# Designing a Binder for a Bacterial Cupin Domain Protein

The target is a cupin type-2 domain-containing protein from bacteria; the sequence shown may be one domain of it.

Target sequence: MNKEAVDQLFKAGEPNPYGEFFTGQTFLTNLTDTPDGSAGIGVVTFEPGARNNWHIHHDGYQILLVTGGLGWYQEAGQPAQALKKGDVAVTHDGVKHWHGAQADSWFEHIAITAGTPEWLEAVSDAEYTQL

Starting binder sequence: MVISFSDDDDEDGNIELLLRILEIIERQGDRFMDRVSEDVEELIAEGKISKRRARARMKYQKKKIKRIFQKAKEKVQEQIEEERRRRRRRRRRR

Folding the sequences together gives this model.
């Protein structure tokens, strides 16, 4: 049973079709009709504790526009940064990173994505709980 | 890189955030348009496409990008109107 997302601006979408690269339950709403991986805009909703794997965008970037809840954003080799409504996270070409909800919060963001993703290892519970 | 813009918390803050998101979406649409031009020019320089085919490809891809970004803006605008309706209801409940 899912609880209503706290402080979200959008209704949660369908279960994320890329969920194999995520830990926990996430939802995706496409804001465009036709993203085939070259460019796209969507809304992603994360249940508490849910997060994507480490990944890299090649020949591209990703812009996260936080619209609700509390999240984490981390680039490899750097401490994780908390995200809150109104924050903007920008991941540049070639930068290994992950993002997702904080343990006690839903998290919602718009993503503007360009380039080709390379999905890497999951963020383990051991790594995540040290945040 | 994380940039914090937040200071707002209510219906007015939600509307301001959504308006700022529209602005960002528009700017990214322009950047995607520029990227199409750059990619097509690279294909021409590498001899992989004729100038005639390059023109057709550029026109098609830019039209696709305009449609994608216009649809996203429309969805955000719908949410702005929903937030404005919520604000009007709260102001009239006195």
């Amino acid at each position: 049973m899912n609880k209503e997302a706290v402080d979200q601006l959008f209704k949660a979408g369908e279960p994320n079709p890329y969920g194999e690269f995520f830990t926990g339950q996430t939802f995706l709403t496409n804001l465009t009709d036709t993203p085939d991986g070259s460019a796209g805009i969507g809304v992603v909703t994360f249940e508490p504790g849910a997060r994507n794997n480490w990944h890299i965008h090649h020949d591209g970037y990703q812009i996260l526009l936080v619209t609700g809840g509390l999240g984490w954003y981390q680039e490899a080799g750097q401490p994780a940064q908390a995200l809150k409504k109104g924050d903007v996270a920008v991941t540049h070409d070639g930068v290994k990173h992950w993002h997702g909800a904080q343990a006690d919060s839903w998290f919602e963001h718009i993503a503007i994505t360009a380039g080709t993703p390379e999905w890497l290892e999951a963020v383990s519970d051991a790594e995540y709980t040290q945040l | 890189m994380v940039i914090s813009f937040s200071d707002d918390d209510d219906e007015d803050g939600n509307i301001e955030l959504l308006l700022r998101i529209l602005e960002i979406i528009e700017r990214q649409g322009d950047r995607f348009m520029d990227r199409v031009s750059e990619d097509v020019e690279e294909l021409i320089a590498e001899g992989k496409i004729s100038k005639r085919r390059a023109r057709a490809r550029m026109k098609y891809q830019k039209k696709k990008i305009k449609r994608i970004f216009q649809k996203a803006k429309e969805k955000v605008q719908e949410q702005i109107e929903e937030e404005r309706r919520r604000r009007r209801r709260r102001r009239r409940r006195r």

Every structure, contact and outcome below comes from computer prediction; none was measured in an experiment.

## Ser4Asp

The starting design was the first incumbent. This mutation replaced the small, polar Ser4 in the binder's first strand with a negatively charged residue. The incumbent had no reliably predicted pose, so no contacts could be assigned to Ser4.

The change was predicted to be neutral, and the incumbent stayed. Asp4 had no dependable pose either, so the contacts offer no explanation.

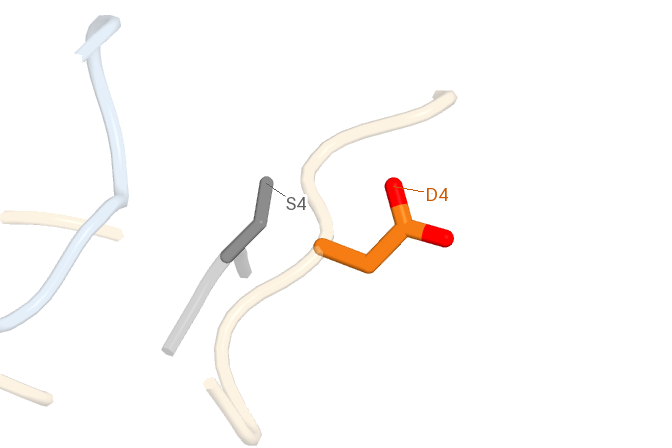
Ser4Asp, with the old binder laid onto the new pose: old side chain gray, new one orange, and no target residue (blue in these close-ups) near enough to be drawn. Throughout, dashed lines are the polar contacts of just the one model drawn; a bond that most other predictions lack is treated as absent in the text.

## Ile68Thr

Ile68 lies on the binder's second helix. Its contacts were also unknown, for the same reason. The mutation kept a branched side chain but swapped some of its hydrophobic surface for a hydroxyl.

The calculation favored the candidate, which became the incumbent. Thr68 now rested against the target's Thr32. A partly polar side chain probably suits this threonine-containing loop, though with no earlier pose to compare, that is only an inference.

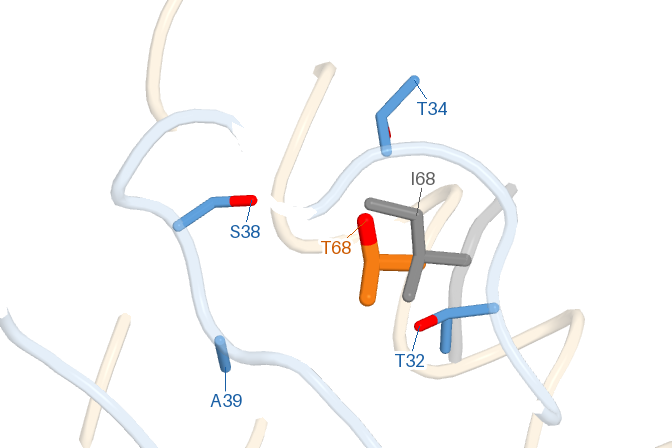
Ile68Thr beside the target's Thr32, Thr34, Ser38 and Ala39.

## Asn14Val + Gln28Phe

Both mutations fell on the binder's first helix. Asn14 touched the target's Leu9 and hydrogen-bonded to its Lys85. Gln28 hydrogen-bonded to the target's Tyr61 and lay against Ile63. Each replacement was hydrophobic.

This candidate was strongly disfavored by the calculation, and the incumbent stayed. Its pose was too uncertain to read contacts from. Both new side chains lack the polar group that had made a hydrogen bond, which may have contributed, but the pair cannot be separated.

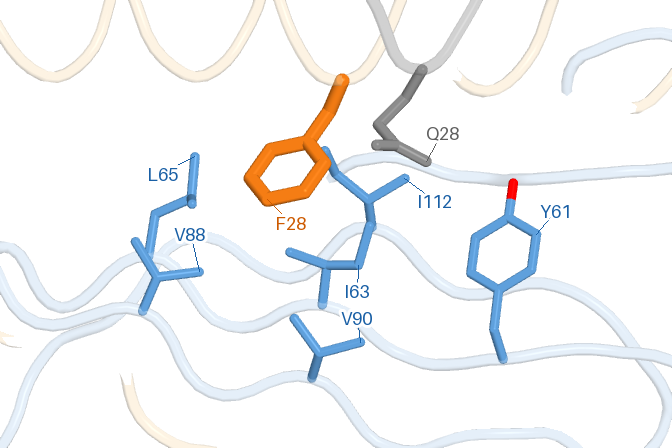
Gln28Phe near the target's Tyr61, Ile63, Leu65, Val88, Val90 and Ile112.

## Glu83Asp

Glu83, near the end of the binder's second helix, made only marginal contact with the target's Leu9. Aspartate keeps the negative charge on a shorter side chain.

Despite that modest starting role, the mutation was predicted to be highly deleterious, and the incumbent was kept. No new contacts could be assigned with confidence. So slight a contact does not explain so large an effect.

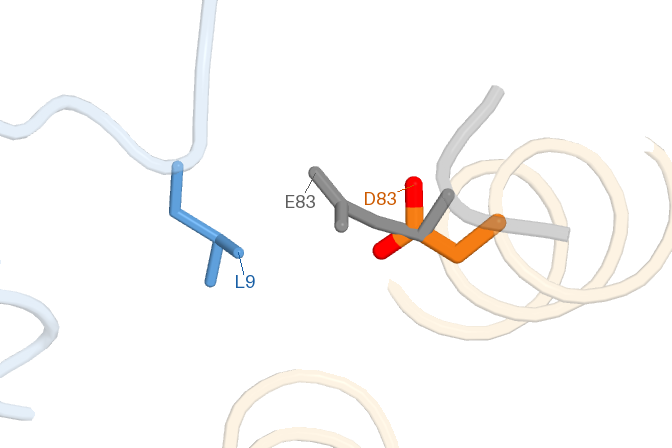
Glu83Asp near the target's Leu9.

## Ile25Leu + Val76Gln

Ile25, on the first helix, lightly touched the target's Ile41 and Ile112. Val76, on the second, lightly touched Ile110. One mutation rearranged a hydrophobic side chain; the other introduced a polar one.

The calculation disfavored the pair by a wide margin, leaving the incumbent in place. The new pose was unreliable. Placing a polar glutamine by Ile110 is a plausible cause, but the leucine may have mattered too.

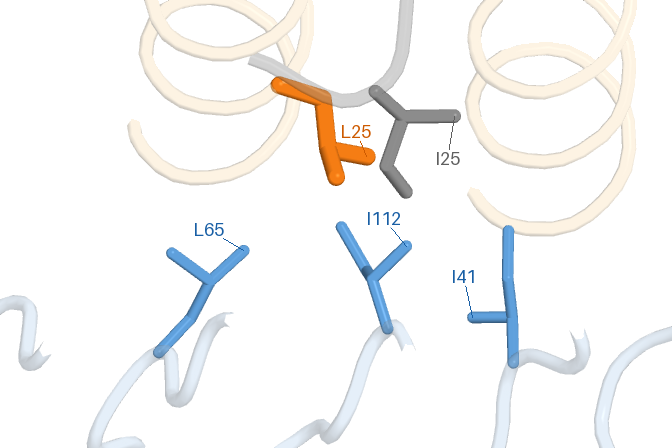
Ile25Leu near the target's Ile41, Leu65 and Ile112.

## Ile3Pro + Phe69Leu

Ile3, in the binder's first strand, paired backbone to backbone with the target's Val88. Phe69, on the second helix, covered Ala39, Ile41 and Ile112.

Together these mutations were predicted to be severely deleterious, so the incumbent remained. No trustworthy contacts replaced the old ones. Proline lacks a backbone N–H and is poorly suited to strand pairing, while leucine is smaller than phenylalanine and not aromatic; either change could have done the damage.

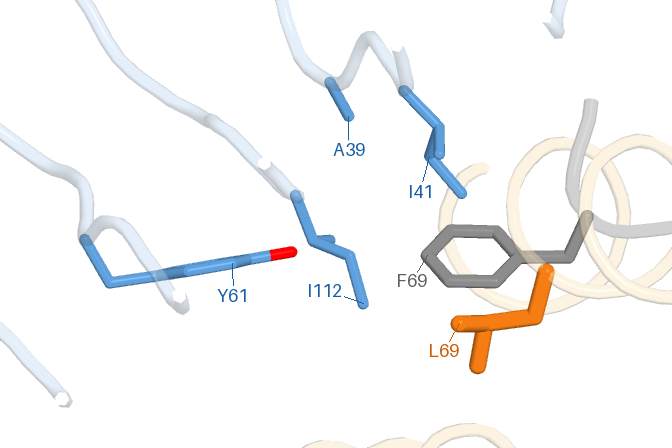
Phe69Leu near the target's Ala39, Ile41, Tyr61 and Ile112.

## Phe5Glu + Ala72Val

Phe5, in the loop after the binder's first strand, lay against the target's Gly86 and Val88. Ala72, on the second helix, touched Ile41.

The candidate was disfavored, and the incumbent held its place. Glu5 made no lasting contact with the target, whereas Val72 still touched Ile41. Elsewhere, the binder's Leu17 reached Thr67, but its Val2 lost Asp87 and Ala89. Exchanging an aromatic side chain for a charged one beside Val88 is the likelier problem, though the pair leaves this unproven.

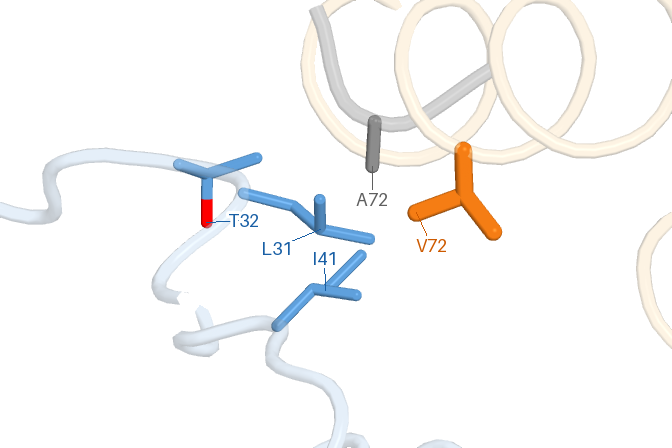
Ala72Val near the target's Leu31, Thr32 and Ile41.

## Leu18Ala + Arg93Lys

Leu18, on the first helix, filled space against the target's Leu9 and Phe10. Arg93, close to the binder's C-terminus, had no lasting contact with the target.

A large predicted loss followed, and the incumbent stayed. The candidate's pose could not be trusted. Alanine offers much less hydrophobic surface to Leu9 and Phe10, a reasonable explanation that the paired mutation keeps from being certain.

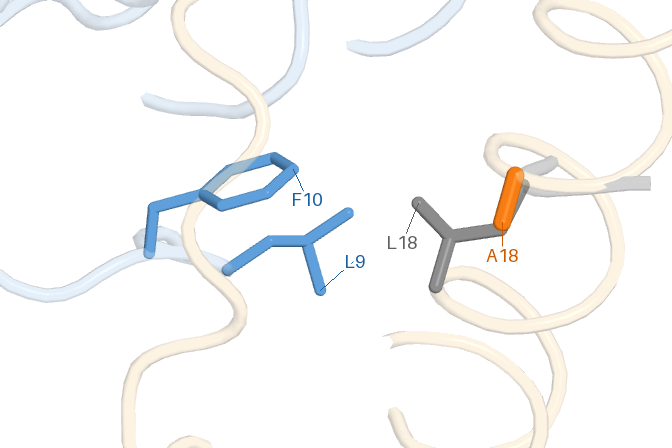
Leu18Ala, laid onto the earlier design's pose, near the target's Leu9 and Phe10.

## Ile21Val + Arg86Lys

Ile21, one helical turn beyond Leu17, touched the target's Leu65 and Ile110. The binder's Arg86 had no lasting contact, and its replacement kept the positive charge.

The pair was predicted to be deleterious, though less severely than the previous one, and the incumbent was retained. Contacts were again unreadable. Valine is smaller than isoleucine and may have filled the space by Leu65 and Ile110 less well.

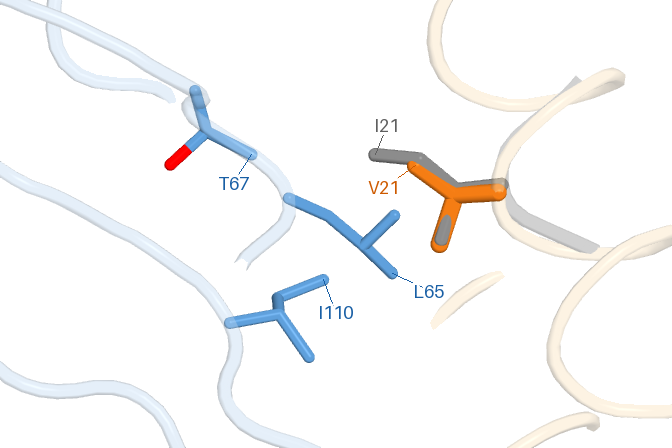
Ile21Val near the target's Leu65, Thr67 and Ile110.

## Asn14Gln

This candidate returned to Asn14, which touched the target's Leu9 and hydrogen-bonded to Lys85. Glutamine carries the same amide group on a longer side chain.

Even so, the calculation strongly disfavored it, and the incumbent stayed. The pose was not reliable. Since the amide was preserved, the added length is the probable culprit: polarity alone does not satisfy this position.

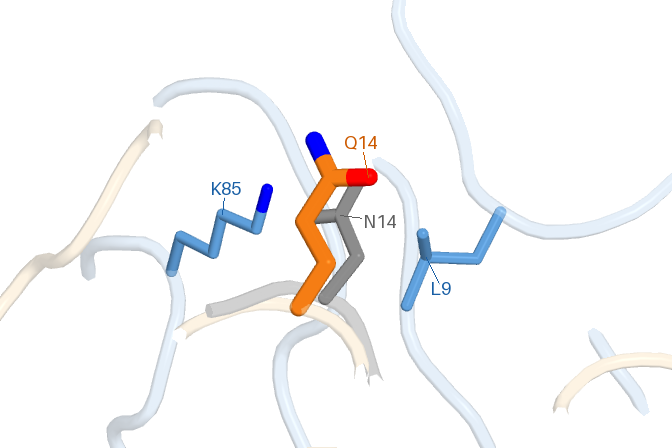
Asn14Gln near the target's Leu9 and Lys85.

## Ser4Gln

With a readable pose, the incumbent's Ser4 hydrogen-bonded to the target's Asp87. Glutamine is longer and still uncharged.

The mutation was predicted to be deleterious, and the incumbent was unchanged. Yet Gln4 kept the hydrogen bond to Asp87, lay against that residue, and added a side-chain hydrogen bond to the backbone of Ala82. The binder's Val2 lost its contact with Asp87, which may be part of the cost, but the contacts do not fully explain the result.

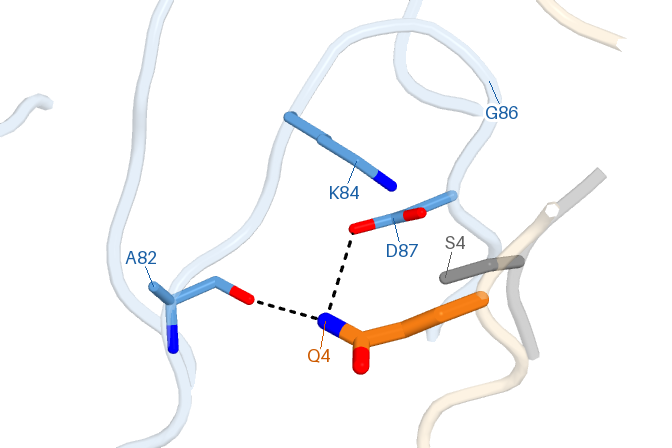
Ser4Gln near the target's Ala82, Lys84, Gly86 and Asp87.

## Met1Gln + Asn14Asp

Met1, at the start of the binder's first strand, paired through its backbone with the target's Val90. Asn14 still touched Leu9 and hydrogen-bonded to Lys85. Aspartate is close to asparagine in size but negatively charged.

The calculation favored this pair, which became the incumbent. Gln1 kept the pairing with Val90 and added a hydrogen bond from its backbone to Glu75. Asp14 stayed on Leu9 and formed a salt bridge with Lys85, while the binder's Phe5 lost contact with Gly86. Opposite charges at Lys85 probably helped, but Met1Gln may share the credit.

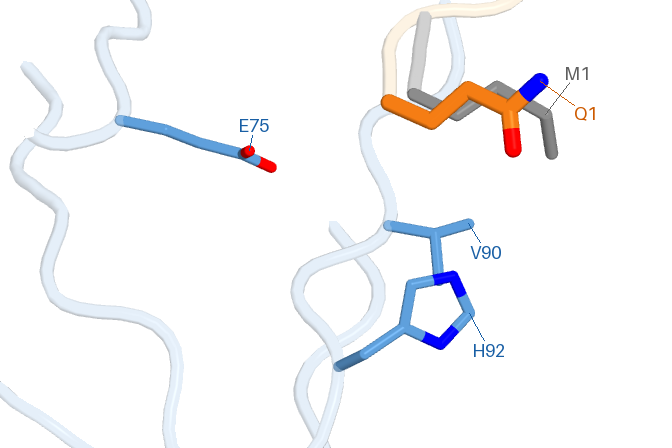
Met1Gln near the target's Glu75, Val90 and His92.

## Ser4Arg + Leu17Tyr

Ser4 hydrogen-bonded to the target's Asp87, and Leu17, on the first helix, lay against Lys85 and Gly86. The mutations brought in a positive charge and an aromatic ring with a hydroxyl.

The pair was predicted to be strongly beneficial and became the new incumbent. Arg4 formed a salt bridge with Asp87, despite the like charge of nearby Lys84. Tyr17's side chain hydrogen-bonded to the backbone of Val66 and Asp87 while touching Val66, Lys85 and Gly86. Elsewhere, Phe5 gained backbone pairing with Gly86, Tyr60 met Pro35 and Lys64 met Asp33; Val2 lost Tyr73 and Ala89, and Thr68 lost Thr32. Charge attraction at Asp87 is a likely contributor, but the two mutations were not separated.

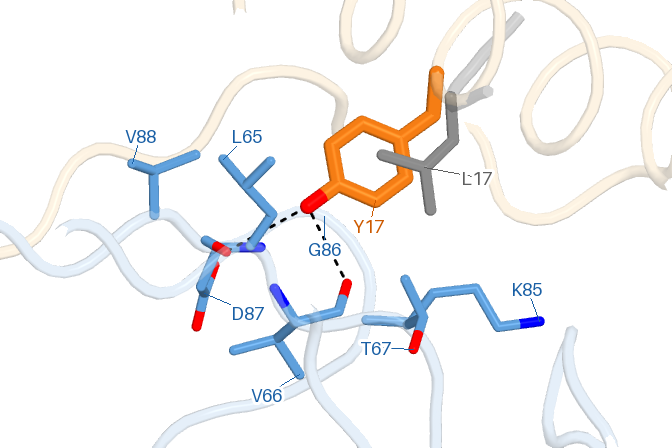
Leu17Tyr near the target's Leu65, Val66, Thr67, Lys85, Gly86, Asp87 and Val88.

## Gln28Val + Phe32Asp

Gln28 hydrogen-bonded to the target's Tyr61 and touched Ile63 and Ile112. Phe32, one turn further along the same helix, covered Ala39, Tyr61 and Ala114.

The calculation judged this exchange neutral, so the incumbent stayed. Val28 touched Tyr61, Ile63 and Ile112, while Asp32 touched Tyr61 and hydrogen-bonded to it. The binder's Phe5, Ile25 and Arg31 lost contacts with Gly86, Ile41 and Tyr61; Val2, Lys64 and Thr68 gained Tyr73, Asp36 and Thr32. One position became more hydrophobic as the other became polar, so the effects may have offset each other.

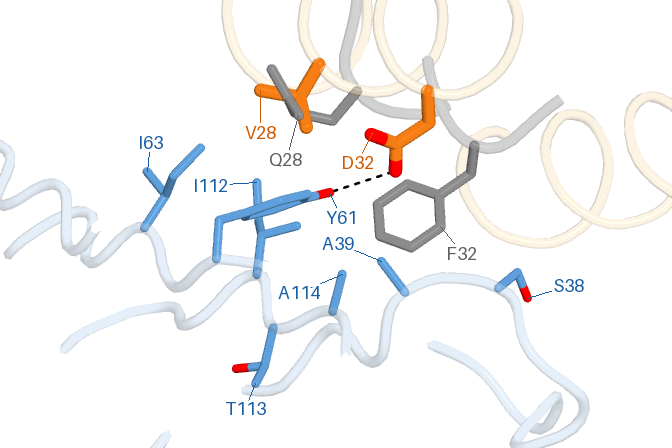
Gln28Val and Phe32Asp near the target's Ser38, Ala39, Tyr61, Ile63, Ile112, Thr113 and Ala114.

## Ile3Val

Ile3 paired with the target's Val88 through its backbone. Valine is slightly smaller but equally at home in a strand.

The mutation was nevertheless predicted to be highly deleterious, and the incumbent remained. Val3 kept the same backbone pairing. The binder's Ile25, Tyr60 and Lys64 lost Ile41, Pro35 and Asp33, while Val2 and Thr68 gained Ala89 and Thr32. These distant changes accompany the loss without explaining it.

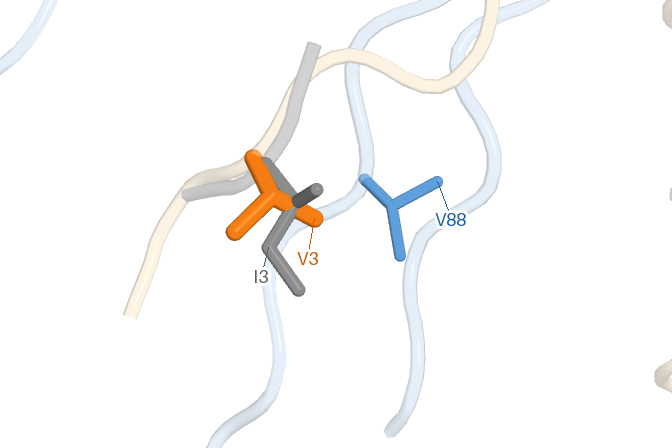
Ile3Val near the target's Val88.

## Gln1Asn + Arg31Asn

Gln1 paired through its backbone with the target's Val90. Arg31, on the first helix, lay along Tyr61. Asparagine is shorter than either residue.

This pair was strongly disfavored by the calculation, and the incumbent was kept. Asn1 held the Val90 pairing and added a backbone hydrogen bond to Glu75, but Asn31 had no lasting contact. Phe5, Leu18 and Tyr60 also lost Gly86, Phe10 and Pro35. The shorter side chain at position 31 probably gave up useful contact with Tyr61, though the pair does not isolate it.

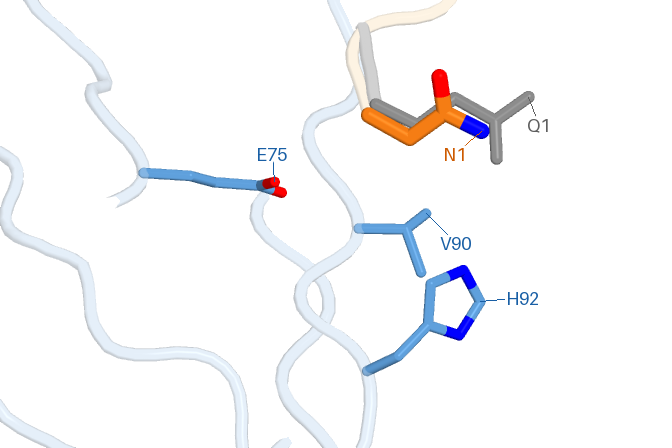
Gln1Asn near the target's Glu75, Val90 and His92.

## The final design

The overall best was the candidate carrying Met1Gln, Ser4Arg, Asn14Asp, Leu17Tyr and Ile68Thr. The calculation strongly favored it over the starting design, with a confidently predicted interface.

Final binder sequence: QVIRFSDDDDEDGDIEYLLRILEIIERQGDRFMDRVSEDVEELIAEGKISKRRARARMKYQKKKIKRTFQKAKEKVQEQIEEERRRRRRRRRRR

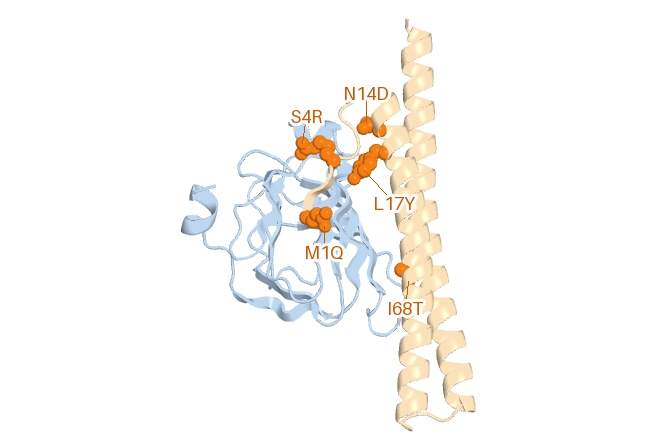
The whole final complex, with the target pale blue, the binder pale orange, and the side chains that differ from the start shown as orange spheres.

## What this target wants from a binder

The predictions favor a first strand that pairs with the target's Val88 and Val90. Position 3 should stay isoleucine: valine was strongly disfavored even with its pairing intact, and proline failed in a pair. At position 4, arginine suits Asp87, whereas glutamine was disfavored; aspartate was neutral, but only in the unreliable starting pose. Phenylalanine looks preferable to glutamate at position 5.

On the first helix, position 14 appears to want a short, negatively charged side chain facing Lys85; valine and glutamine did poorly there. Tyrosine at 17 combines contact with hydrogen bonding. Leu18, Ile21 and Ile25 are best left as bulky hydrophobic residues, and Arg31 as a long one beside Tyr61. Positions 28 and 32 tolerated a joint change, but phenylalanine at 28 appeared only in a failed pair.

On the second helix, threonine at 68 was favored on its own. Phe69 and Val76 are safer kept hydrophobic, and Glu83 unchanged, though its importance is unexplained. Much of this advice rests on paired mutations, so it remains provisional. Above all, the predictions warn against shrinking hydrophobic contacts or assuming that a similar residue will do.